Mutating a nanobody against a bacterial (2Fe-2S)-binding protein

We begin with a nanobody of 120 residues, sitting against a patch of strands and loops on its target, a bacterial (2Fe-2S)-binding protein. Nothing here is measured: every structure and every binding effect is a computational prediction.

Here is the target: MAESHRVDLVAAFPPGERRIVVPFRGRAGIGVFNIAGAYHALRNICPHKSGPLCTGRVTGRAIATAPPSGRPLDDAGYQIERDGEIIRCPWHLWEFEIATGRCLVDPTVRVKTYPTAIEDGWVVVYADEADLPPQP

And here is the starting binder: EVQLVESGGGLVQPGGSLRLSCTTSTSDFSKYNMGWYRQAPGKQRELVASILTAGTTYYADSMKGRFTISRDNARNTVFLEMNNLTTEDTAVYYCNAVKYNGFLRSDVYWGQGTQVTVSS

Modelled complex:
């Protein structure tokens, strides 16, 4: 049997929000994120020390820039890129790409992701890729 | 408050093309994820395409290959190029802007919409 879970209605799940669900037995849960209309699902367990990853802060990546005035230590010495694409674990602040589950500081570390689809106006998460119905 | 103004809609024949534009009033446009949604009569609003601050794009599966989203941060504008249009693309198209604030909620803004009608 395919294992799937209706997360929320599309109309009730606007961009920039998340839902944390515990849809499948024996699991810590899944965080489902609406990133600008695209839905991504991550296991709610940080691979570092098992913290509740998807309860953390959605953020971006700070990138150093040259000071705009040429003066050292200007406040404009960095900017945030990819804002809204990164989830930061609340325990030890490890950061992961929401779309892929990849860890920012260690590319060999990854959080499990889950397939999502829109079905009959619902956002749906599946336990495995094999459970995802054929896409139109 | 961010104001979004869509333009470029109108009447077009099947197989035709349109380019939608959405211009914003904010000085920090580059910090917003931008998107296009549409709503046909009697249907729910659905994502067409979105483009994130770093340029990553997402498309609804049925739009892949026909529609292209892009942004021009210098002009505070997001575009939607629409090709090979069919009558099923008839809808009001809405511009959307989202700025994350690091919490469970984000700042979300919508435009008033622009009508696209595909008809012989």
């Amino acid at each position: 049997m395919a294992e799937s879970h209706r997360v929320d209605l599309v109309a009730a799940f606007p961009p920039g929000e998340r839902r944390i669900v515990v849809p499948f037995r024996g699991r810590a849960g899944i965080g489902v994120f609406n990133i600008a209309g695209a839905y991504h699902a991550l296991r709610n367990i940080c691979p570092h020390k098992s913290g509740p990853l998807c309860t953390g802060r959605v953020t971006g990546r700070a990138i150093a820039t040259a000071p705009p005035s040429g003066r050292p230590l200007d406040d404009a010495g960095y900017q945030i890129e990819r804002d809204g694409e990164i989830i930061r674990c609340p325990w030890h602040l490890w950061e992961f790409e929401i779309a892929t589950g990849r860890c920012l500081v260690d590319p060999t570390v990854r959080v499990k992701t889950y397939p999502t689809a829109i079905e009959d106006g619902w956002v749906v998460v599946y336990a495995d890729e094999a459970d995802l119905p054929p896409q139109p | 408050e961010v104001q979004l103004v869509e333009s470029g809609g109108g009447l077009v024949q099947p197989g035709g093309s349109l380019r939608l534009s959405c211009t914003t009033s904010t000085s920090d446009f580059s910090k917003y994820n931008m998107g296009w949604y549409r709503q046909a009569p009697g249907k729910q609003r659905e994502l067409v395409a979105s483009i994130l601050t770093a340029g990553t794009t997402y498309y609804a599966d049925s739009m892949k290959g026909r529609f292209t989203i892009s942004r021009d941060n210098a002009r505070n504008t997001v575009f939607l190029e629409m090709n090979n249009l069919t009558t099923e693309d008839t809808a009001v198209y809405y511009c959307n802007a989202v700025k994350y604030n690091g919490f469970l909620r984000s700042d979300v803004y919508w435009g008033q919409g622009t009508q696209v009608t595909v008809s012989s």

Numbering runs sequentially along each chain, with no antibody scheme. In the binder's CDR2, S50 packs against target A36 and hydrogen-bonds to its backbone, L52 rests on target I35 and E85, and Y58 lies against target A38 and H40, hydrogen-bonding to the histidine. In CDR3, V98 meets target P15, Y100 spreads across target G16, V58, D83 and G84, and S106 hydrogen-bonds to the backbone of target G16. Framework residues Y37 and L47 meet target G37.

Each round mutates the running best, which for now is this starting design.

Round 1. So, Y100W+F103L versus the running best: the variant is predicted to bind more weakly. Binder Y100 trades its phenol for a bulkier indole, while F103, which only brushes target R18, loses its ring. The indole may fit poorly between target G16, V58, D83 and G84, but the variant has no reliable pose in which to check.

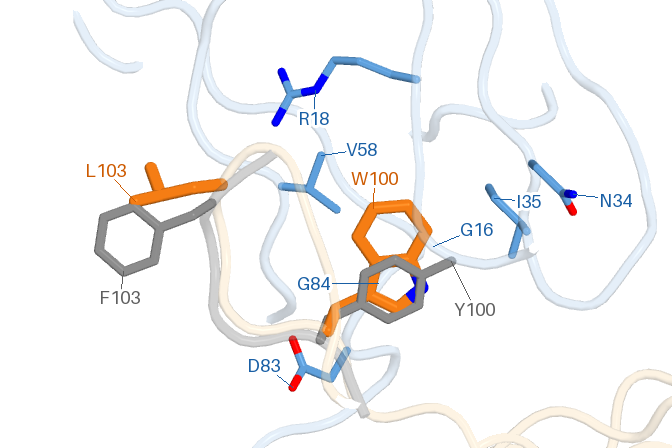
Y100W+F103L near target G16, R18, V58 and D83, with old side chains gray, new ones orange and target residues blue. In every panel, a dashed line is a polar contact in that particular model; the text follows the consensus of the predictions, so the two can differ.

Round 2. F103Y+S106H on the binder: predicted binding is far down. Position 103 gains just a hydroxyl, while the small serine bonded to the backbone of target G16 becomes a ring. Crowding against that backbone is plausible, though the new placement is uncertain and we cannot separate the mutations.

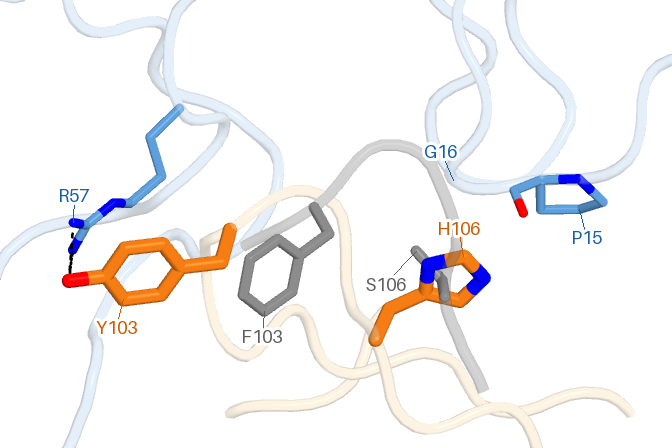
F103Y+S106H beside target P15, G16 and R57.

Round 3. The mutations are Y58G+F103L, and the computed call is much weakened binding. Glycine can supply neither the tyrosine's packing on target A38 and H40 nor its hydrogen bond. That looks costlier than altering binder F103, but no dependable complex emerges to confirm it.

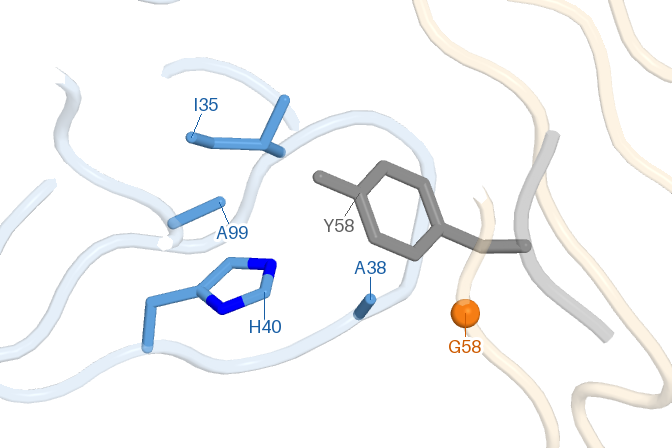
Y58G with target I35, A38, H40 and A99.

Round 4. Upon T56R+L104Q, the complex is expected to form far less readily. Binder T56 only grazes target E85, and binder L104 only grazes target G16 and R18. You might hope for an arginine-glutamate pair, but the variant finds no clear pose, and such light contacts don't explain the loss.

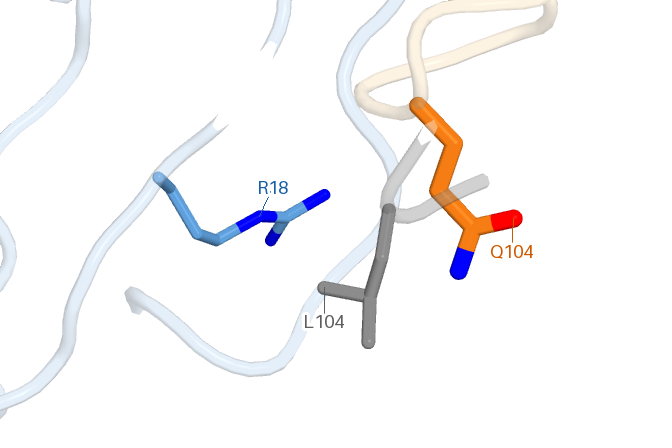
L104Q near target R18, laid onto the earlier design's pose.

Round 5. S50N+Y100L versus the running best: the variant is modelled as binding much more weakly. The binder's serine against target A36 grows into an amide, and its broad tyrosine becomes a shorter, branched side chain. Disturbing both loops together may be why no convincing pose remains.

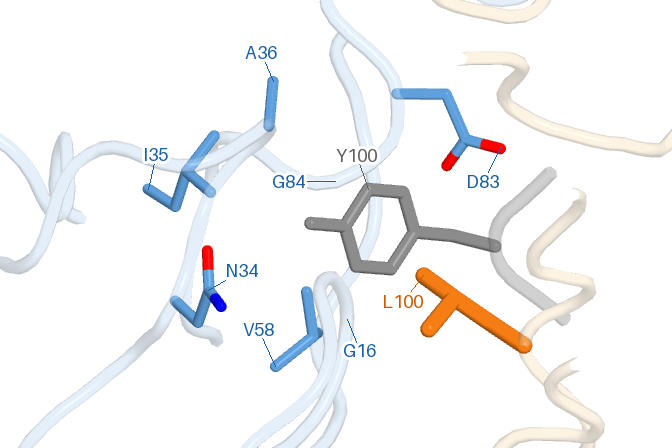
Y100L among target G16, V58, D83 and G84.

Round 6. With N96Y+L104Q on the binder, computed binding falls steeply. Binder N96 hardly reaches target P15, and L104 is similarly peripheral. This round shares L104Q with round 4, so that leucine may matter more than its contacts suggest, but neither round isolates it or gives a trustworthy structure.

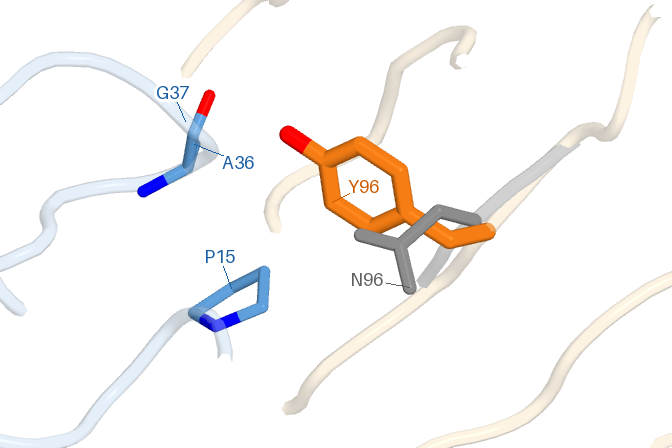
N96Y near target P15, A36 and G37, overlaid on the earlier pose.

Round 7. For L52R+Y100N, the prediction is greatly weakened binding. Binder L52 offers target I35 and E85 a compact, nonpolar surface, which a long, charged arginine may not reproduce. Position 100 also gives up its ring, and with the pose unresolved, we cannot see what either new side chain does.

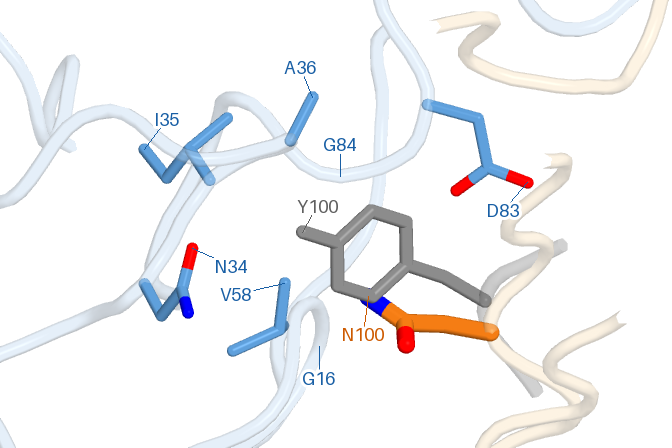
Y100N among target G16, V58, D83 and G84, overlaid on the earlier pose.

Round 8. Upon N33H+A54S, the complex is predicted to form more readily. Both binder positions start out scarcely in contact, N33 with target A36 and D83, A54 with target R82 and E85. Now H33 hydrogen-bonds to the backbone of target D83, and the S54 hydroxyl to target E85. Elsewhere, binder G102 gains a backbone-to-backbone bond with target V58, while binder Y37 loses its bond to target G37. The new polar contacts probably outweigh that loss, and we carry both mutations forward as the running best.

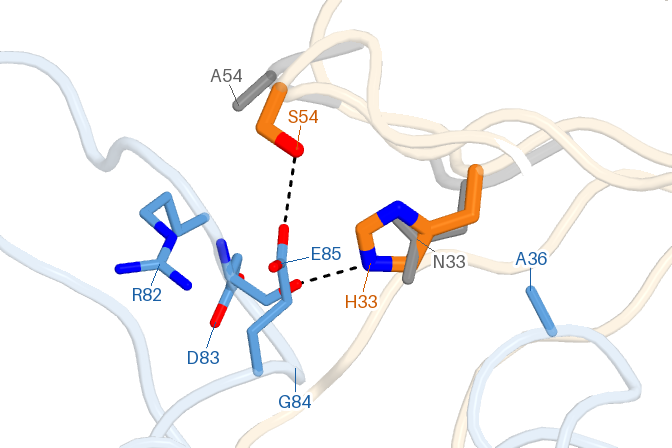
N33H+A54S with target A36, R82, D83 and E85.

Round 9. So, L52F+S54I versus the new running best: far weaker predicted binding, with no settled pose. Isoleucine cannot make the serine's hydrogen bond to target E85, and phenylalanine may be too large for the leucine's place on target I35 and E85.

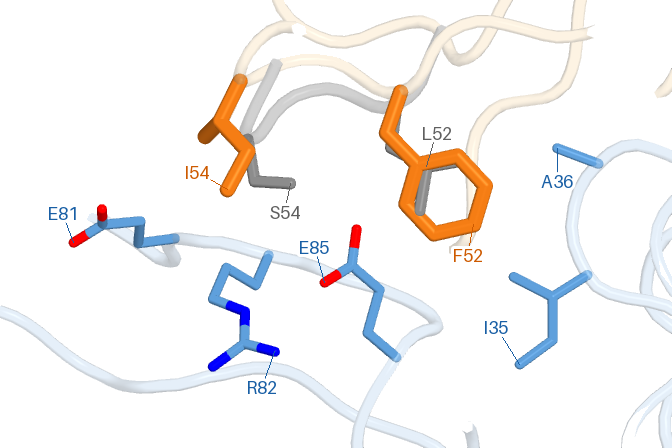
L52F+S54I beside target I35, R82 and E85.

Round 10. S50G+G102E on the binder: modelled binding is sharply down. We remove the hydroxyl facing target A36 and add a charged side chain where the binder's backbone meets target V58. That close approach may depend on glycine, though the variant's geometry is too uncertain to say.

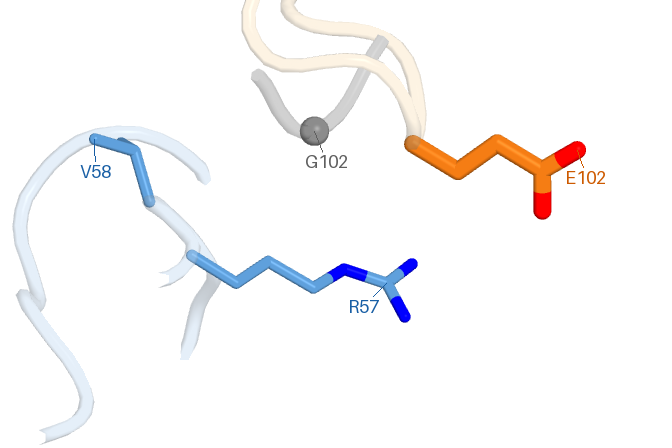
G102E beside target R57 and V58.

Round 11. The mutations are S54D+G102K, and the computed call is a large loss of binding. Aspartate puts a negative charge where serine bonds to the acidic target E85, so repulsion is likely, although we lack a firm pose. Binder G102 has now been replaced with either charge, each time in a losing pair.

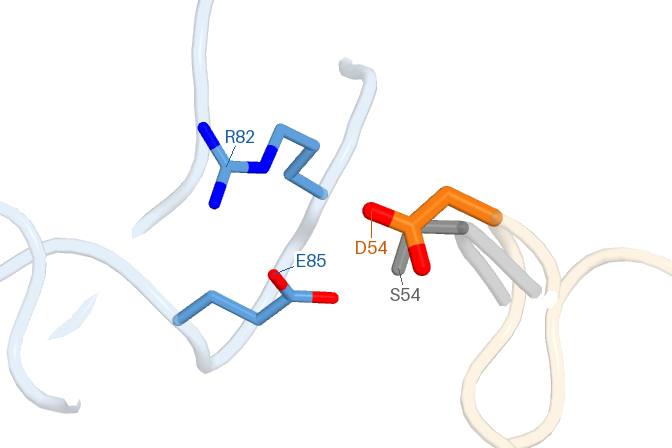
S54D beside target R82 and E85.

Round 12. Upon S50F+S54K, the complex is expected to form much less readily, and its arrangement is unclear. Lysine could in principle pair with target E85, but both binder hydroxyls are gone, and a phenyl ring probably has little room against target A36.

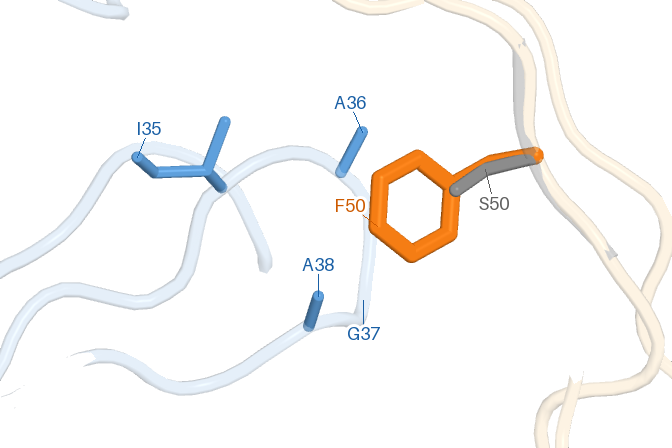
S50F near target I35, A36, G37 and A38, overlaid on the earlier pose.

Round 13. Y58D+R105Y versus the running best: the variant is predicted to bind far more weakly. In the running best, binder R105 forms a salt bridge with target E17. This pair removes that positive charge along with the ring on target A38 and H40. Either loss could account for the lack of a reliable pose.

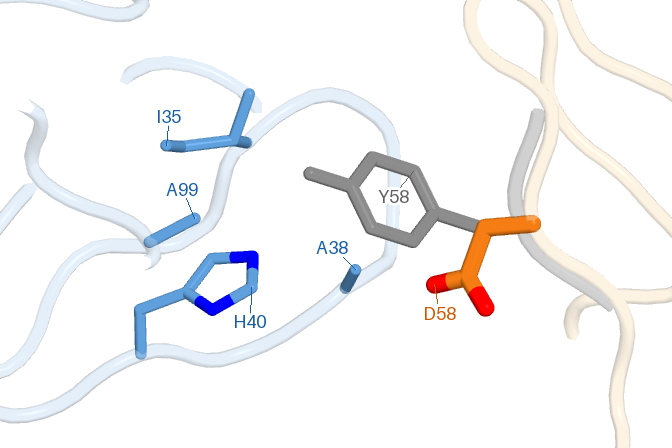
Y58D near target I35, A38 and H40, overlaid on the earlier pose.

Round 14. With Y100L+R105M on the binder, predicted binding is down. By now, binder Y100 packs against target G16, V58 and G84 and hydrogen-bonds to the backbone of target N34. Leucine simply rests on target D83 and G84, and methionine makes no lasting contact in place of the salt bridge. Binder S54 picks up target R82, but binder G102 and L104 let go of target V58 and R18, respectively. CDR3 seems to hold less well without its polar links.

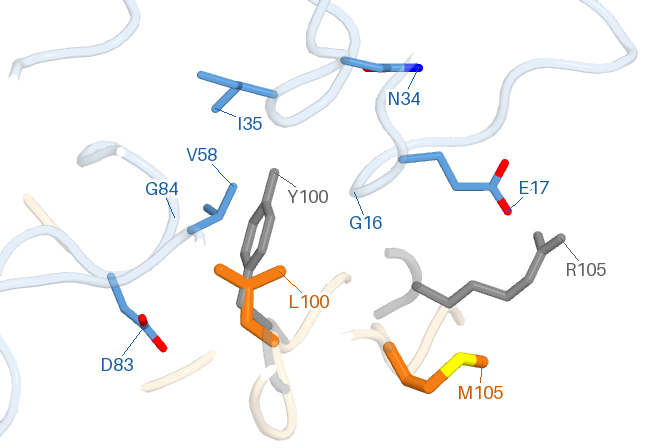
Y100L+R105M with target G16, E17, V58, D83 and G84.

Round 15. For N96V+Y100E, the computed call is much weakened binding. Binder N96 has little contact to lose at target P15, whereas glutamate at 100 would bring a negative charge near target D83. Repulsion is a reasonable guess, with no credible pose to test it.

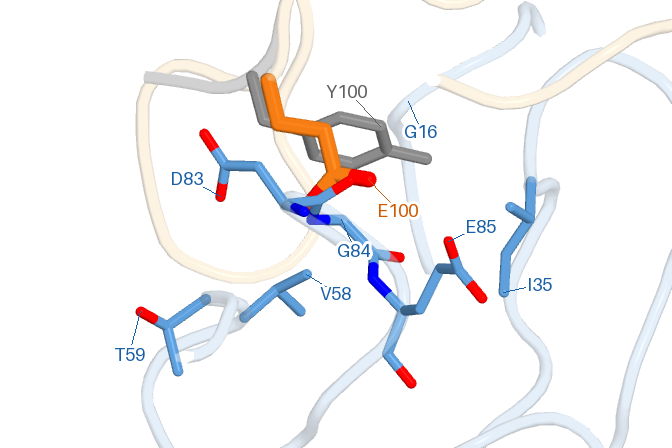
Y100E near target V58, D83, G84 and E85, overlaid on the earlier pose.

Round 16. Upon S54N+F103L, the modelled complex forms far less readily and has no well-defined pose. Asparagine can donate a hydrogen bond, but may be too long to meet target E85 as serine does. In the running best, binder F103 leans on target R57 and bonds through its backbone to target R18, and leucine may support that arrangement poorly.

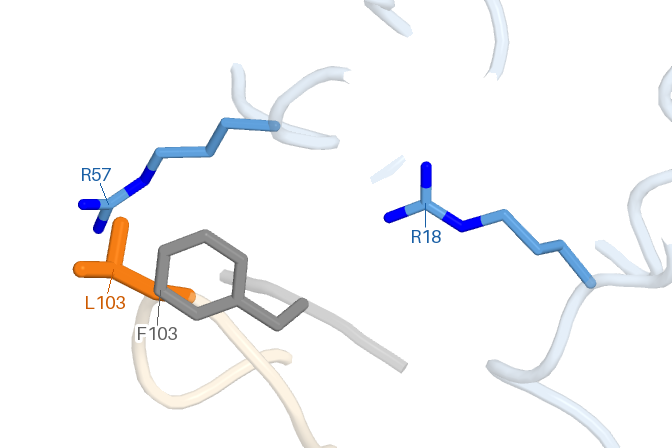
F103L near target R18 and R57, overlaid on the earlier pose.

Round 17. So, F103L+S106Y versus the running best: much weaker predicted binding. The binder loses its ring against target R57, and its serine at target G16 becomes bulky. As in round 2, we can suspect crowding, but the placement is doubtful.

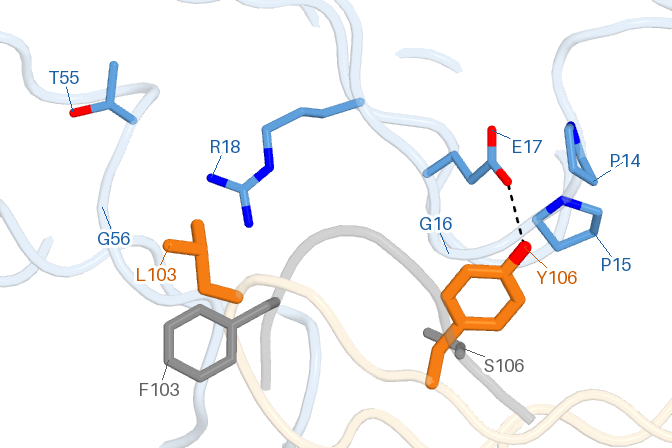
F103L+S106Y with target P15, G16, E17 and R18.

Round 18. Y100N+D107P on the binder: predicted binding is far up, and this becomes the running best. Asparagine gives up the tyrosine's bond to target N34, but hydrogen-bonds to target D83 and the backbone of target V58, while packing on D83 and G84. Binder S54 also gains packing on target R82. Position 107 has no steady target contact before or after, so proline may help by shaping the loop or removing a charge. Remember that Y100N also appears in round 7's losing pair, in a different background. The credit here belongs to both mutations together.

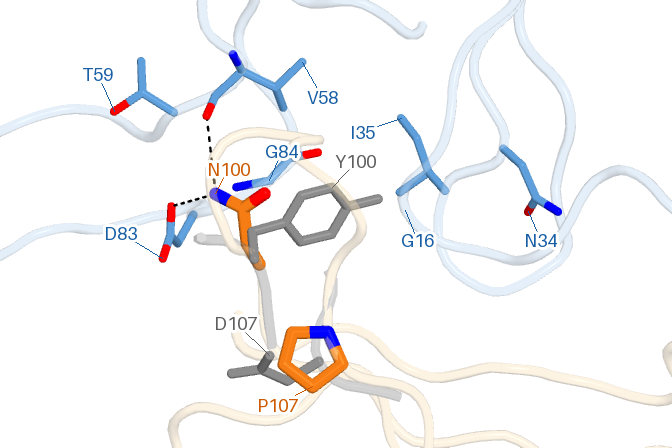
Y100N+D107P with target N34, V58, D83 and G84.

The overall best, then, carries N33H+A54S+Y100N+D107P. It has a confidently modelled interface and is predicted to bind far better than the start.

Here is its sequence: EVQLVESGGGLVQPGGSLRLSCTTSTSDFSKYHMGWYRQAPGKQRELVASILTSGTTYYADSMKGRFTISRDNARNTVFLEMNNLTTEDTAVYYCNAVKNNGFLRSPVYWGQGTQVTVSS

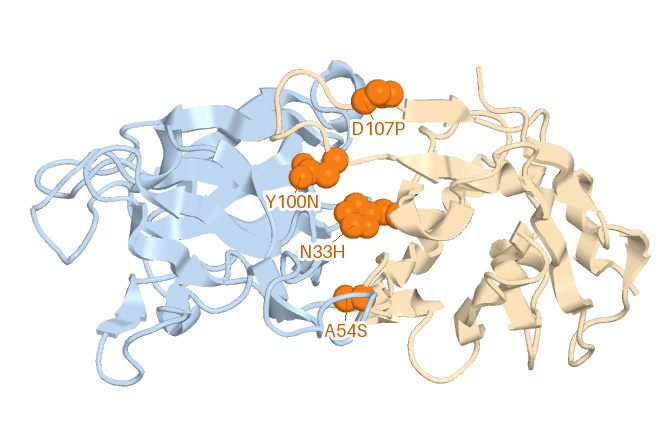
The whole final complex, with the target pale blue, the binder pale orange and side chains that differ from the start as orange spheres.

So what does this target want? Around target D83 and E85, the predictions favor modestly sized hydrogen-bond donors: histidine at binder position 33, serine at 54 and asparagine at 100, accompanied by proline at 107. They favor keeping the binder's packing residues, with L52 on target I35 and E85, Y58 on target A38 and H40, and the unvaried L47 and V98 on target G37 and P15. They also favor small residues at binder S50, G102 and S106, and a positive R105 opposite target E17.

They disfavor acids at binder 54 or 100, bulk at 50, 52 or 106, charge at 102 and loss of the ring at 58, and every pair that alters F103 or L104 fares worse too. Because the mutations all come in pairs, each of those preferences is an inference. Together, they point to a binder that keeps its close packing and offers the target's acidic patch short, uncharged hydrogen-bond partners.